# Fitting an antibody to a lectin surface on elder SNAI'

How can one binding site cover exposed hydrophobic side chains while satisfying the charges beside them? The ricin B-type lectin domain of SNAI', a ribosome-inactivating protein from Sambucus nigra, poses this problem with a patch where tryptophan and leucines lie among acidic residues and a lysine.

The target sequence: VEPLVTFIVGYEQMCLETNPGNNDVSLGDCSVKSASKVDQKWALYGDGTIRVNNDRSLCVTSEGKSSNEPIIILKCLGWANQRWVFNTDGTISNPDSKLVMHVDQNDVPLRKIILSHPSGTSNQQWIAS

The starting antibody Fv: VH: QVQLVQSGAEVKKPGASVKVSCKASGYTNLHFLINWVRQATGQGLEWMGWIFMRRDFTGYAQKFQGRVTMTRNTSISTAYMELSSLRSEDTAVYYCARINLMSSSLALDYWGQGTTVTVSS VL: QSVLTQPPSVSAAPGQKVTISCSGSSSKFRDNYFSWYQQLPGTAPKLLIYDNSNRPSGIPDRFSGSKSGTSATLGITGLQTGDEADYYCGTFPTDSGTDAVFGGGTKLTVL

Structure prediction before any mutation:
Amino acid sequence: VEPLVTFIVGYEQMCLETNPGNNDVSLGDCSVKSASKVDQKWALYGDGTIRVNNDRSLCVTSEGKSSNEPIIILKCLGWANQRWVFNTDGTISNPDSKLVMHVDQNDVPLRKIILSHPSGTSNQQWIAS
Amino acid sequence: QVQLVQSGAEVKKPGASVKVSCKASGYTNLHFLINWVRQATGQGLEWMGWIFMRRDFTGYAQKFQGRVTMTRNTSISTAYMELSSLRSEDTAVYYCARINLMSSSLALDYWGQGTTVTVSS
Amino acid sequence: QSVLTQPPSVSAAPGQKVTISCSGSSSKFRDNYFSWYQQLPGTAPKLLIYDNSNRPSGIPDRFSGSKSGTSATLGITGLQTGDEADYYCGTFPTDSGTDAVFGGGTKLTVL
Repeated sequence: VEPLVTFIVGYEQMCLETNPGNNDVSLGDCSVKSASKVDQKWALYGDGTIRVNNDRSLCVTSEGKSSNEPIIILKCLGWANQRWVFNTDGTISNPDSKLVMHVDQNDVPLRKIILSHPSGTSNQQWIAS
Repeated sequence: QVQLVQSGAEVKKPGASVKVSCKASGYTNLHFLINWVRQATGQGLEWMGWIFMRRDFTGYAQKFQGRVTMTRNTSISTAYMELSSLRSEDTAVYYCARINLMSSSLALDYWGQGTTVTVSS
Repeated sequence: QSVLTQPPSVSAAPGQKVTISCSGSSSKFRDNYFSWYQQLPGTAPKLLIYDNSNRPSGIPDRFSGSKSGTSATLGITGLQTGDEADYYCGTFPTDSGTDAVFGGGTKLTVL
């Protein structure tokens, strides 16, 4: 079964992205118009992994199970910290930690994605589109 | 340049344990696996398992489950492989080799020089 | 119990081309990435090919790799006497609980 290929739109209508050649995950202007240098398309697999569309061996990964752990890109290895659920409340959660993807507003300019406790705030709202 | 340097040769008796070290240098972060691969004289390569240097996660080959323990000490950039209940069939050269989890490759890109372990009565 | 089968040996003259096959025993190899390693006599293995067909920096383009279904092929053109070595294919799984597997190795002789 083919994975769903999508943008993941979050805080302030920005798109989840990663740059080729580094493993950071951040937000950027959605590149409908311009950005050939970043990957903003994600392949959502049935096993719960969120993979870089241009390299399906690479997975969105939390570095640990605690609040404030960075979310980065690593090789897909079937780890629990590489599994995500898109919830009807707009959050993207990691079932193993029970934490959600969160845009860290203390990081200038709001580009760092971390694990955090659910808060109901707009920096935890995501739409696959 | 990444380098992996292993501890020296070991001679052991059957039933003993051996612990081989693999010191990594020349990297910028700990997002890599150290894999252990052994090779008996005149034989092919046999994968034993890996340890993730950033976090103490491991994956062991089914053949070695229960006999192998892989650990790390990140303050000295060193991975360890300990094999217990040794038998003569465990005589081999033991290599460490890494997989970089920050790249698109899923392959053993740097190898240690090998550690000869001889198990004899 | 997944197996990668390689011919035990191949030979060719300097300047010629050789291919080394790596045949997977299970349909699950269809989704795996293959890598190739060169082991010169008395040395540790060295990565030649990753992700089926990519060369690391420093590996000349006369080494090539390809994959078809559950099988991989290493090609070496312009053979040199320094290419005499054992060659291993391997696959590293992307799912937990599955072992990495190496082929049995192929000894290349350059005549």

Binder residues carry the label VH or VL, and numbering runs sequentially along each chain rather than by an antibody scheme. Every structure and binding outcome here is computed, not measured. A script chooses the substitutions, and each variant is built on and compared with the current lead, initially the starting design.

## The heavy-chain loops around target W79

Variant 1 combines VH R54G, VH M102L, VH L106D and VL S96G. VH R54 forms a salt bridge with target E63, VH M102 touches target N23 and L74, VH L106 rests against target K75, and VL S96 shares a backbone hydrogen bond with target L77. What happens when they all change?

Result: Predicted affinity is lower, and the starting design stays. No reliable binding pose emerges, so the loss cannot be traced to a particular substitution.

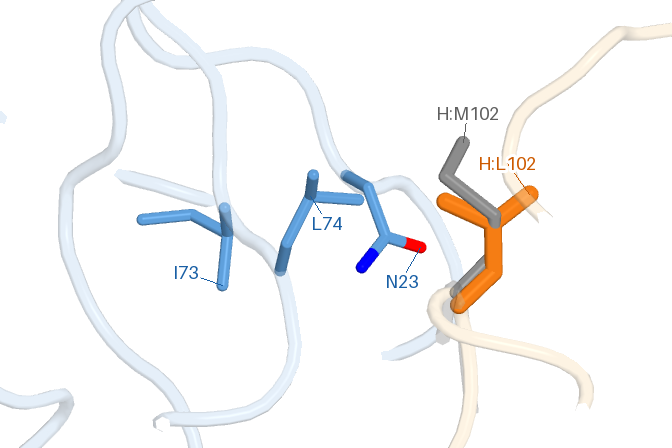
VH M102L near target N23, I73 and L74, with the old side chain gray, the new one orange and target residues blue. Here and below, any dashes link polar atoms that lie close in one sampled model; the text counts only contacts that most of the models share.

In CDR-H2, VH F57 lies against target W79. What does a larger ring do in variant 2, VH F57W?

Result: Predicted affinity is higher, making this the current lead. The tryptophan keeps the contact with target W79 and also reaches target G64 and N81. Its broader ring probably covers surface that phenylalanine leaves open.

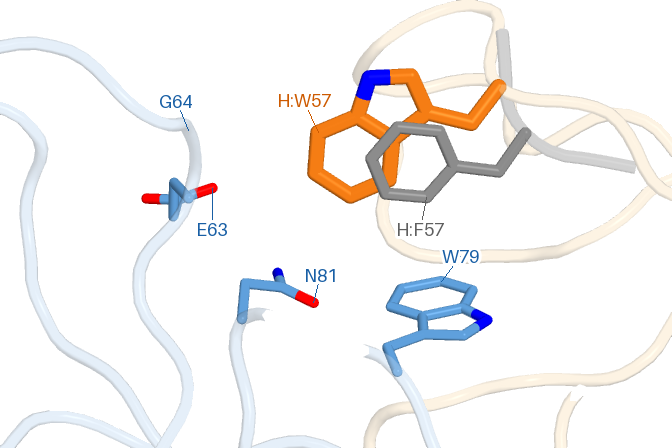
VH F57W with target E63, G64, W79 and N81.

Variant 3 pairs VH F52Y with VH L101V. VH F52 touches target W79, while VH L101 in CDR-H3 nestles against target K75, L77 and W79 and bonds to that lysine backbone to backbone. How do these conservative substitutions fare?

Result: The pair gives far lower predicted affinity and is dropped. The model cannot place the antibody with confidence, leaving no contacts to explain why.

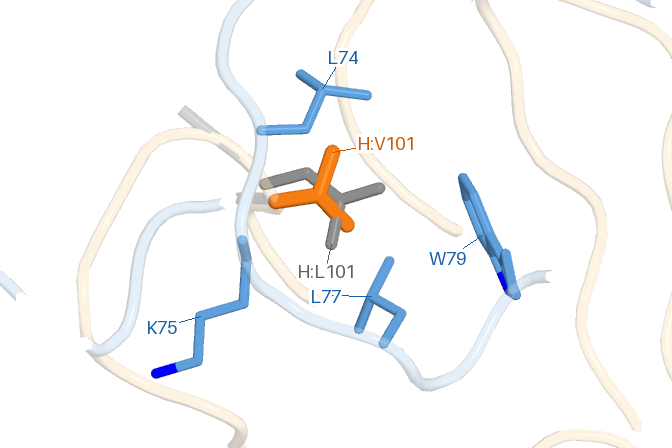
VH L101V beside target L74, K75, L77 and W79.

## The charges at target K75 and E63

Variant 4 carries VH W57Y, VH L101V, VH L106D and VL G97K. VH W57 covers target G64, W79 and N81, both leucines touch target K75, and VL G97 has no stable partner. What comes of smaller side chains and added charges?

Result: Predicted affinity is about the same, so the current lead stays. VH D106 forms a salt bridge with target K75, but VH Y57 touches only target W79, and VH V101 trades target L77 and W79 for L74. VH R55 also loses its polar links to target E63 and E69. Gains and losses may cancel.

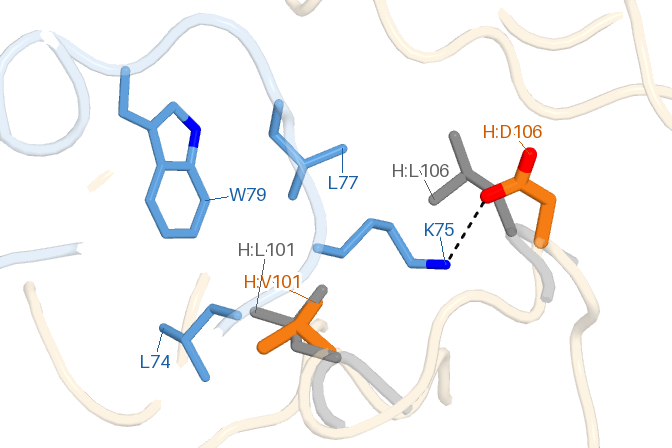
VH L101V and VH L106D with target L74, K75, L77 and W79.

Variant 5 makes VH F52Y, VH R54G, VH M102L and VL D31S. The old VH residues contact target W79, E63 and N23 respectively, while VL D31 makes no lasting contact. Does the balance shift?

Result: There is little change in predicted affinity, and nothing is kept. Target E63 loses its bonds to VH R54 and VH H31 but gains a hydrogen bond from VH Y52, which may compensate. VH L102 still touches target N23.

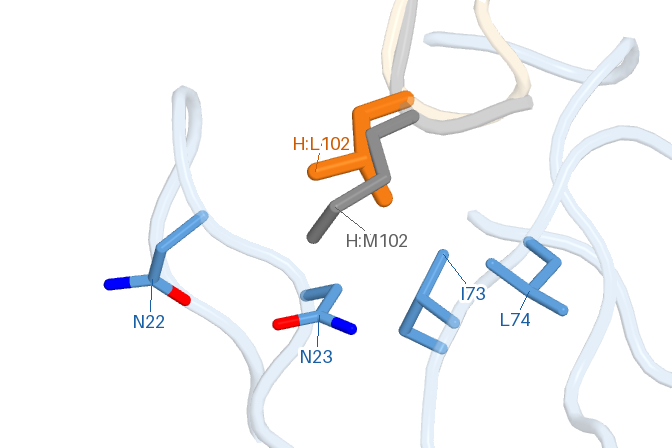
VH M102L among target N22, N23, I73 and L74.

Variant 6 applies only VH L101V and VH L106D, replacing the leucines against target K75. How does this pair do alone?

Result: Predicted affinity holds roughly level, and the current lead remains. VH D106 pairs with target K75, and VH S104 gains contacts with target D55 and L58. VH V101 keeps its backbone bond but loses its packing on target K75, L77 and W79, plausibly offsetting those gains.

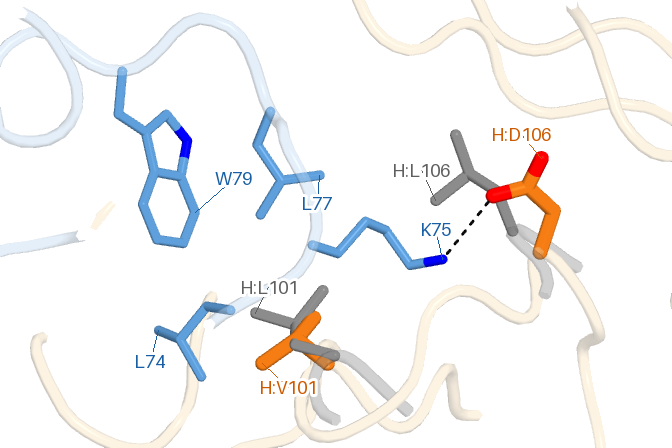
VH L101V and VH L106D near target L74, K75, L77 and W79.

## The serines of CDR-H3

VH S104 makes a backbone hydrogen bond with target K75. What does an acid do here in variant 7, VH S104E?

Result: Predicted affinity is probably lower, so the serine stays. The backbone bond survives, but the glutamate sits close to target D55, and repulsion between the acids is a likely cost. VH L101 also loses touch with target W79.

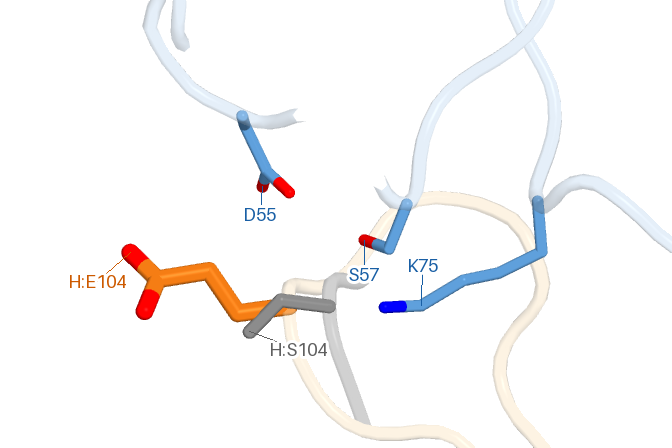
VH S104E with target D55, S57 and K75.

Next door, VH S103 only grazes target L58 and K75. Does an extra methyl group matter in variant 8, VH S103T?

Result: This variant probably has lower predicted affinity too, and is set aside. Threonine makes the same faint contacts. Neighbouring residues gain some interactions while VH L101 loses its packing on target K75, so the contacts offer no clear explanation.

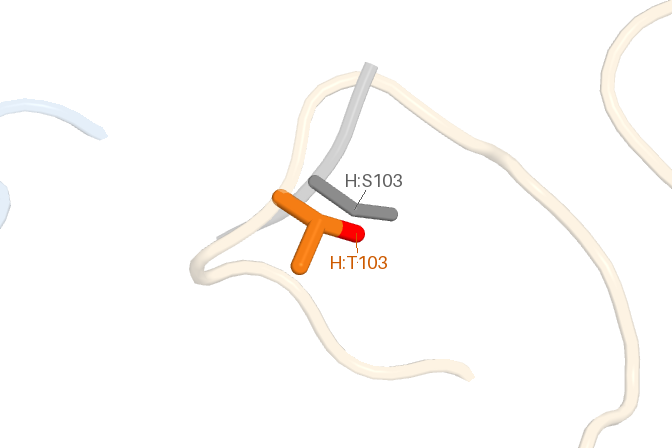
VH S103T, with no target residue close enough to be drawn.

## Both chains along target K75, L77 and W79

Variant 9 combines VH F52Y, VH I99L, VH L106D and VL T98P. VH F52 meets target W79 and VH L106 meets target K75, whereas VH I99 and VL T98 have no consistent contact. How does the interface respond?

Result: The combination has higher predicted affinity, and all four substitutions enter the current lead. VH Y52 stays on target W79, and VL P98 in CDR-L3 reaches target L77. VH L99 leans on target K75 while VH D106 pairs with its charge, an arrangement that should suit lysine's greasy stem and charged tip. VH S104 also engages target D55 and L58. No single substitution can take the credit.

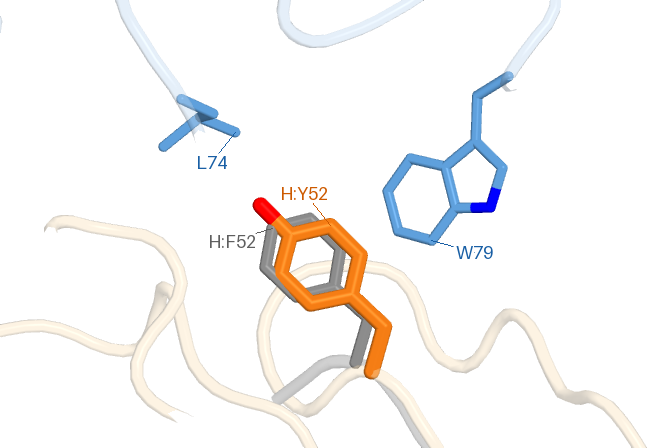
VH F52Y beside target L74 and W79.

VH R55 bonds to the backbone of target E63 and pairs with target E69, while VH S104 now contacts target D55, L58 and K75. What follows from VH R55G and VH S104Y in variant 10?

Result: Predicted affinity barely moves, and neither substitution is kept. The glycine gives up the arginine's polar bonds, while the tyrosine spreads over target P20, G21, D55 and L58. The pose shifts, moving VH W50 from target W79 to L77. New packing may make up for the lost bonds.

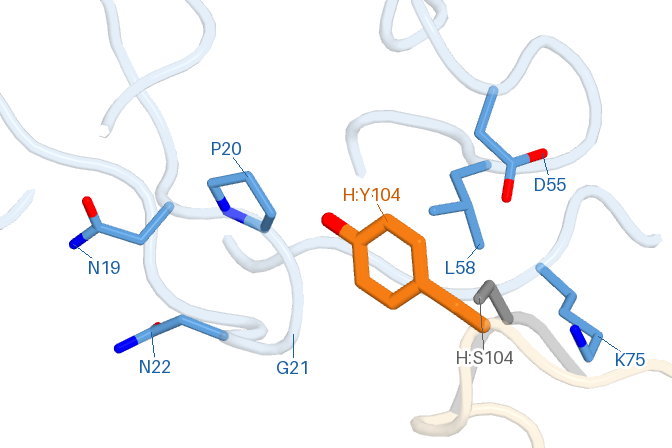
VH S104Y near target P20, G21, D55 and L58, with the old binder laid onto the new pose.

Variant 11 joins the reversal VH Y52F to VL G97I. VH Y52 rests on target W79, and VL G97 just brushes target L77. What does a more hydrophobic pair do?

Result: The current lead stays, as predicted affinity is essentially unchanged. VH F52 still meets target W79. VL I97 gains contact with target L77 as VL P98 loses it, which suggests that one contact simply replaces the other.

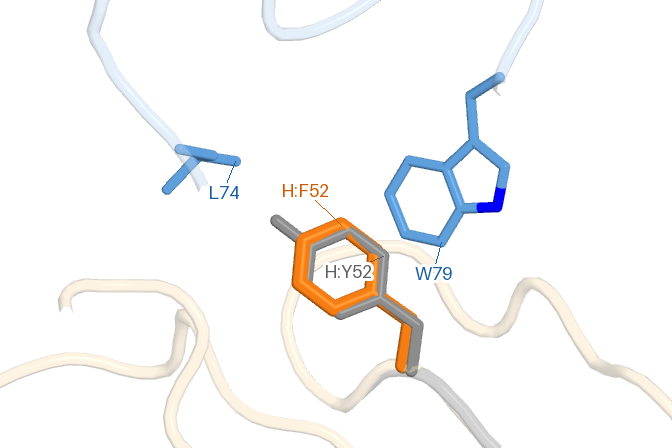
VH Y52F with target L74 and W79.

## CDR-H1 and CDR-H2, from target E63 to N81

Variant 12 makes VH R55L and VH M102L. The arginine links to target E63 and E69, and the methionine touches target N23. How does leucine serve in both places?

Result: Predicted affinity is higher, and both substitutions join the current lead. VH L55 and VH R54 now lie against target E63, VH L102 preserves the packing and backbone bond with target N23, and VH L101 trades packing on target K75 for W79. With VH R54 pairing with both glutamates, a second arginine may be unnecessary, though the substitutions' effects cannot be separated.

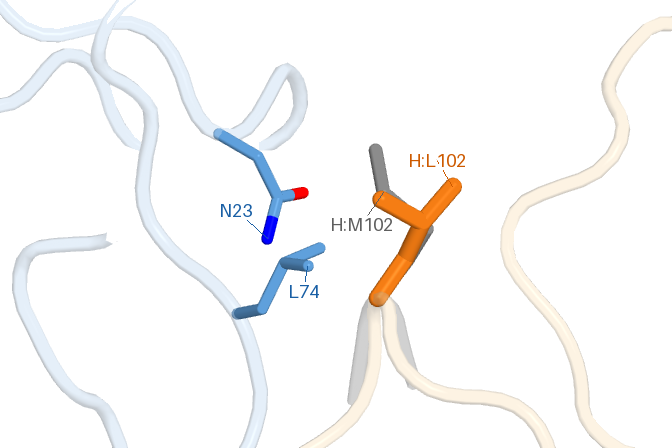
VH M102L beside target N23 and L74.

VH W57 now contacts target W79 and N81, while VL Y33 skims target S57. What happens when variant 13 trims both, with VH W57Y and VL Y33G?

Result: Predicted affinity is much the same, and the current lead stands. VH Y57 keeps target W79 but loses N81, and VL G33 has no stable contact. The smaller ring apparently does much of the same job here.

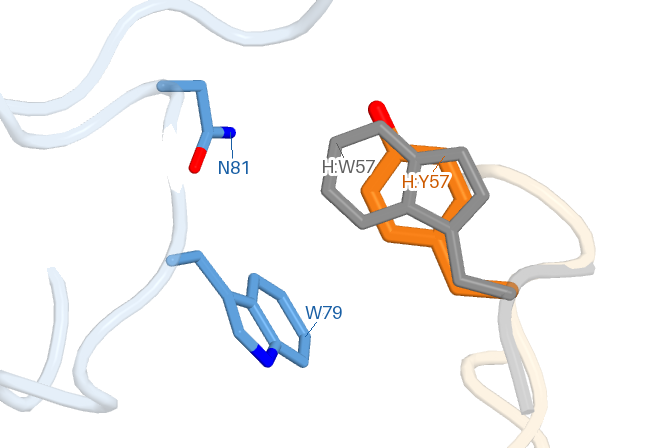
VH W57Y with target W79 and N81.

Variant 14 combines VH W57Y with VL R30A, VL S53N and VL S96G. Of the old residues, only the tryptophan consistently touches the target, at W79 and N81. Does different company matter?

Result: Slightly lower predicted affinity keeps this variant out. The tyrosine again misses target N81, and the new VL residues make no lasting contacts. The contacts do not explain the difference from variant 13.

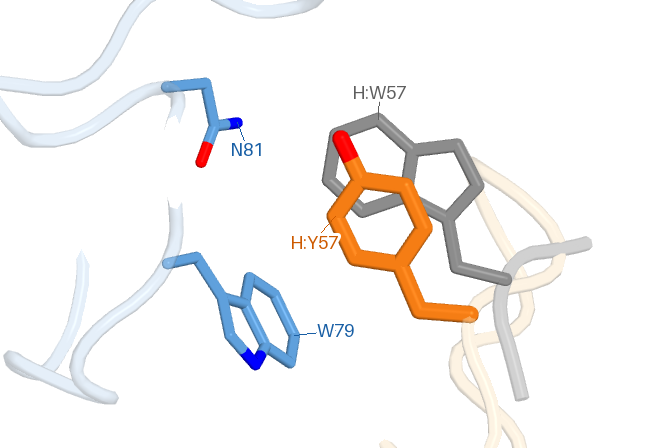
VH W57Y near target W79 and N81.

Variant 15 carries VH R54G, VH W57Y, VH L101V and VH L108F. VH R54 pairs with target E63 and E69, VH W57 and VH L101 both touch target W79, and VH L108 has no regular partner. What is the net effect?

Result: Predicted affinity comes out lower, and the set is discarded. The arginine's salt bridges vanish, VH Y57 loses target N81, VH V101 loses target W79, and VH F108 adds no stable contact. Losing VH R54 may matter more with VH R55 already gone, but the reduced packing could also be responsible.

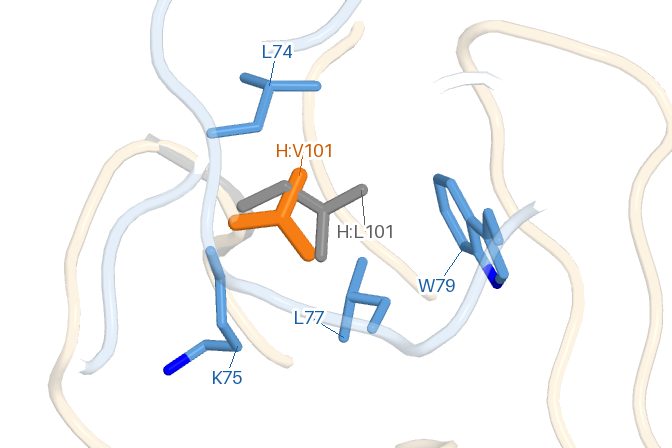
VH L101V among target L74, K75, L77 and W79.

In CDR-H1, VH H31 hydrogen-bonds to target E63 and rests on target I72 and L74. How does lysine compare in variant 16, VH H31K?

Result: Lysine gives lower predicted affinity, so the histidine stays. VH K31 forms a salt bridge with target E63 and keeps target I72, but loses target L74. The charge pair probably fails to repay the lost ring packing and the cost of stripping water from lysine.

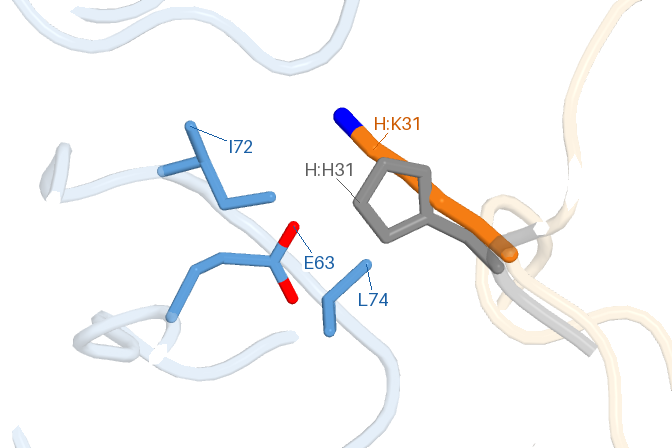
VH H31K with target E63, I72 and L74.

## The whole interface

The best design is variant 12, with far higher predicted affinity than the start and a confidently modelled interface. It carries F52Y, R55L, F57W, I99L, M102L and L106D in VH, and T98P in VL.

Its sequence: VH: QVQLVQSGAEVKKPGASVKVSCKASGYTNLHFLINWVRQATGQGLEWMGWIYMRLDWTGYAQKFQGRVTMTRNTSISTAYMELSSLRSEDTAVYYCARLNLLSSSDALDYWGQGTTVTVSS VL: QSVLTQPPSVSAAPGQKVTISCSGSSSKFRDNYFSWYQQLPGTAPKLLIYDNSNRPSGIPDRFSGSKSGTSATLGITGLQTGDEADYYCGTFPTDSGPDAVFGGGTKLTVL

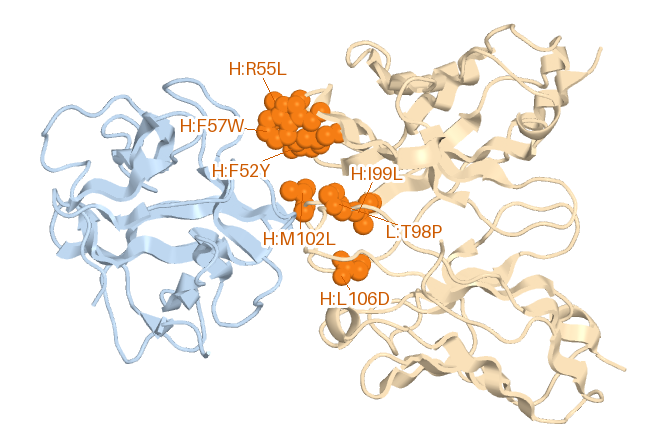
The final complex, with the target pale blue, the binder pale orange and side chains that differ from the start as orange spheres.

The predictions favor a hydrophobic, largely aromatic surround for target W79, built from VH L33, W50, Y52, W57 and L101. Tryptophan at VH 57 is the only gain shown in isolation, although tyrosine comes close in some combinations. Either phenylalanine or tyrosine can serve at VH 52, while leucine at VH 101 reaches target W79 where valine does not.

At target K75, they favor backbone hydrogen bonds from CDR-H3, with leucine at VH 99 and aspartate at VH 106. These arrive together with a nonpolar VL P98 against target L77. On the acidic side, the preferred arrangement is histidine at VH 31, arginine at VH 54 and leucine at VH 55, with VH L102 meeting target N23.

The predictions argue against lysine at VH 31, against pairing VH F52Y with VH L101V and, less firmly, against threonine at VH 103 or glutamate at VH 104, near target D55. They favor adding a charge only where it finds an opposite partner and the surrounding packing is largely preserved.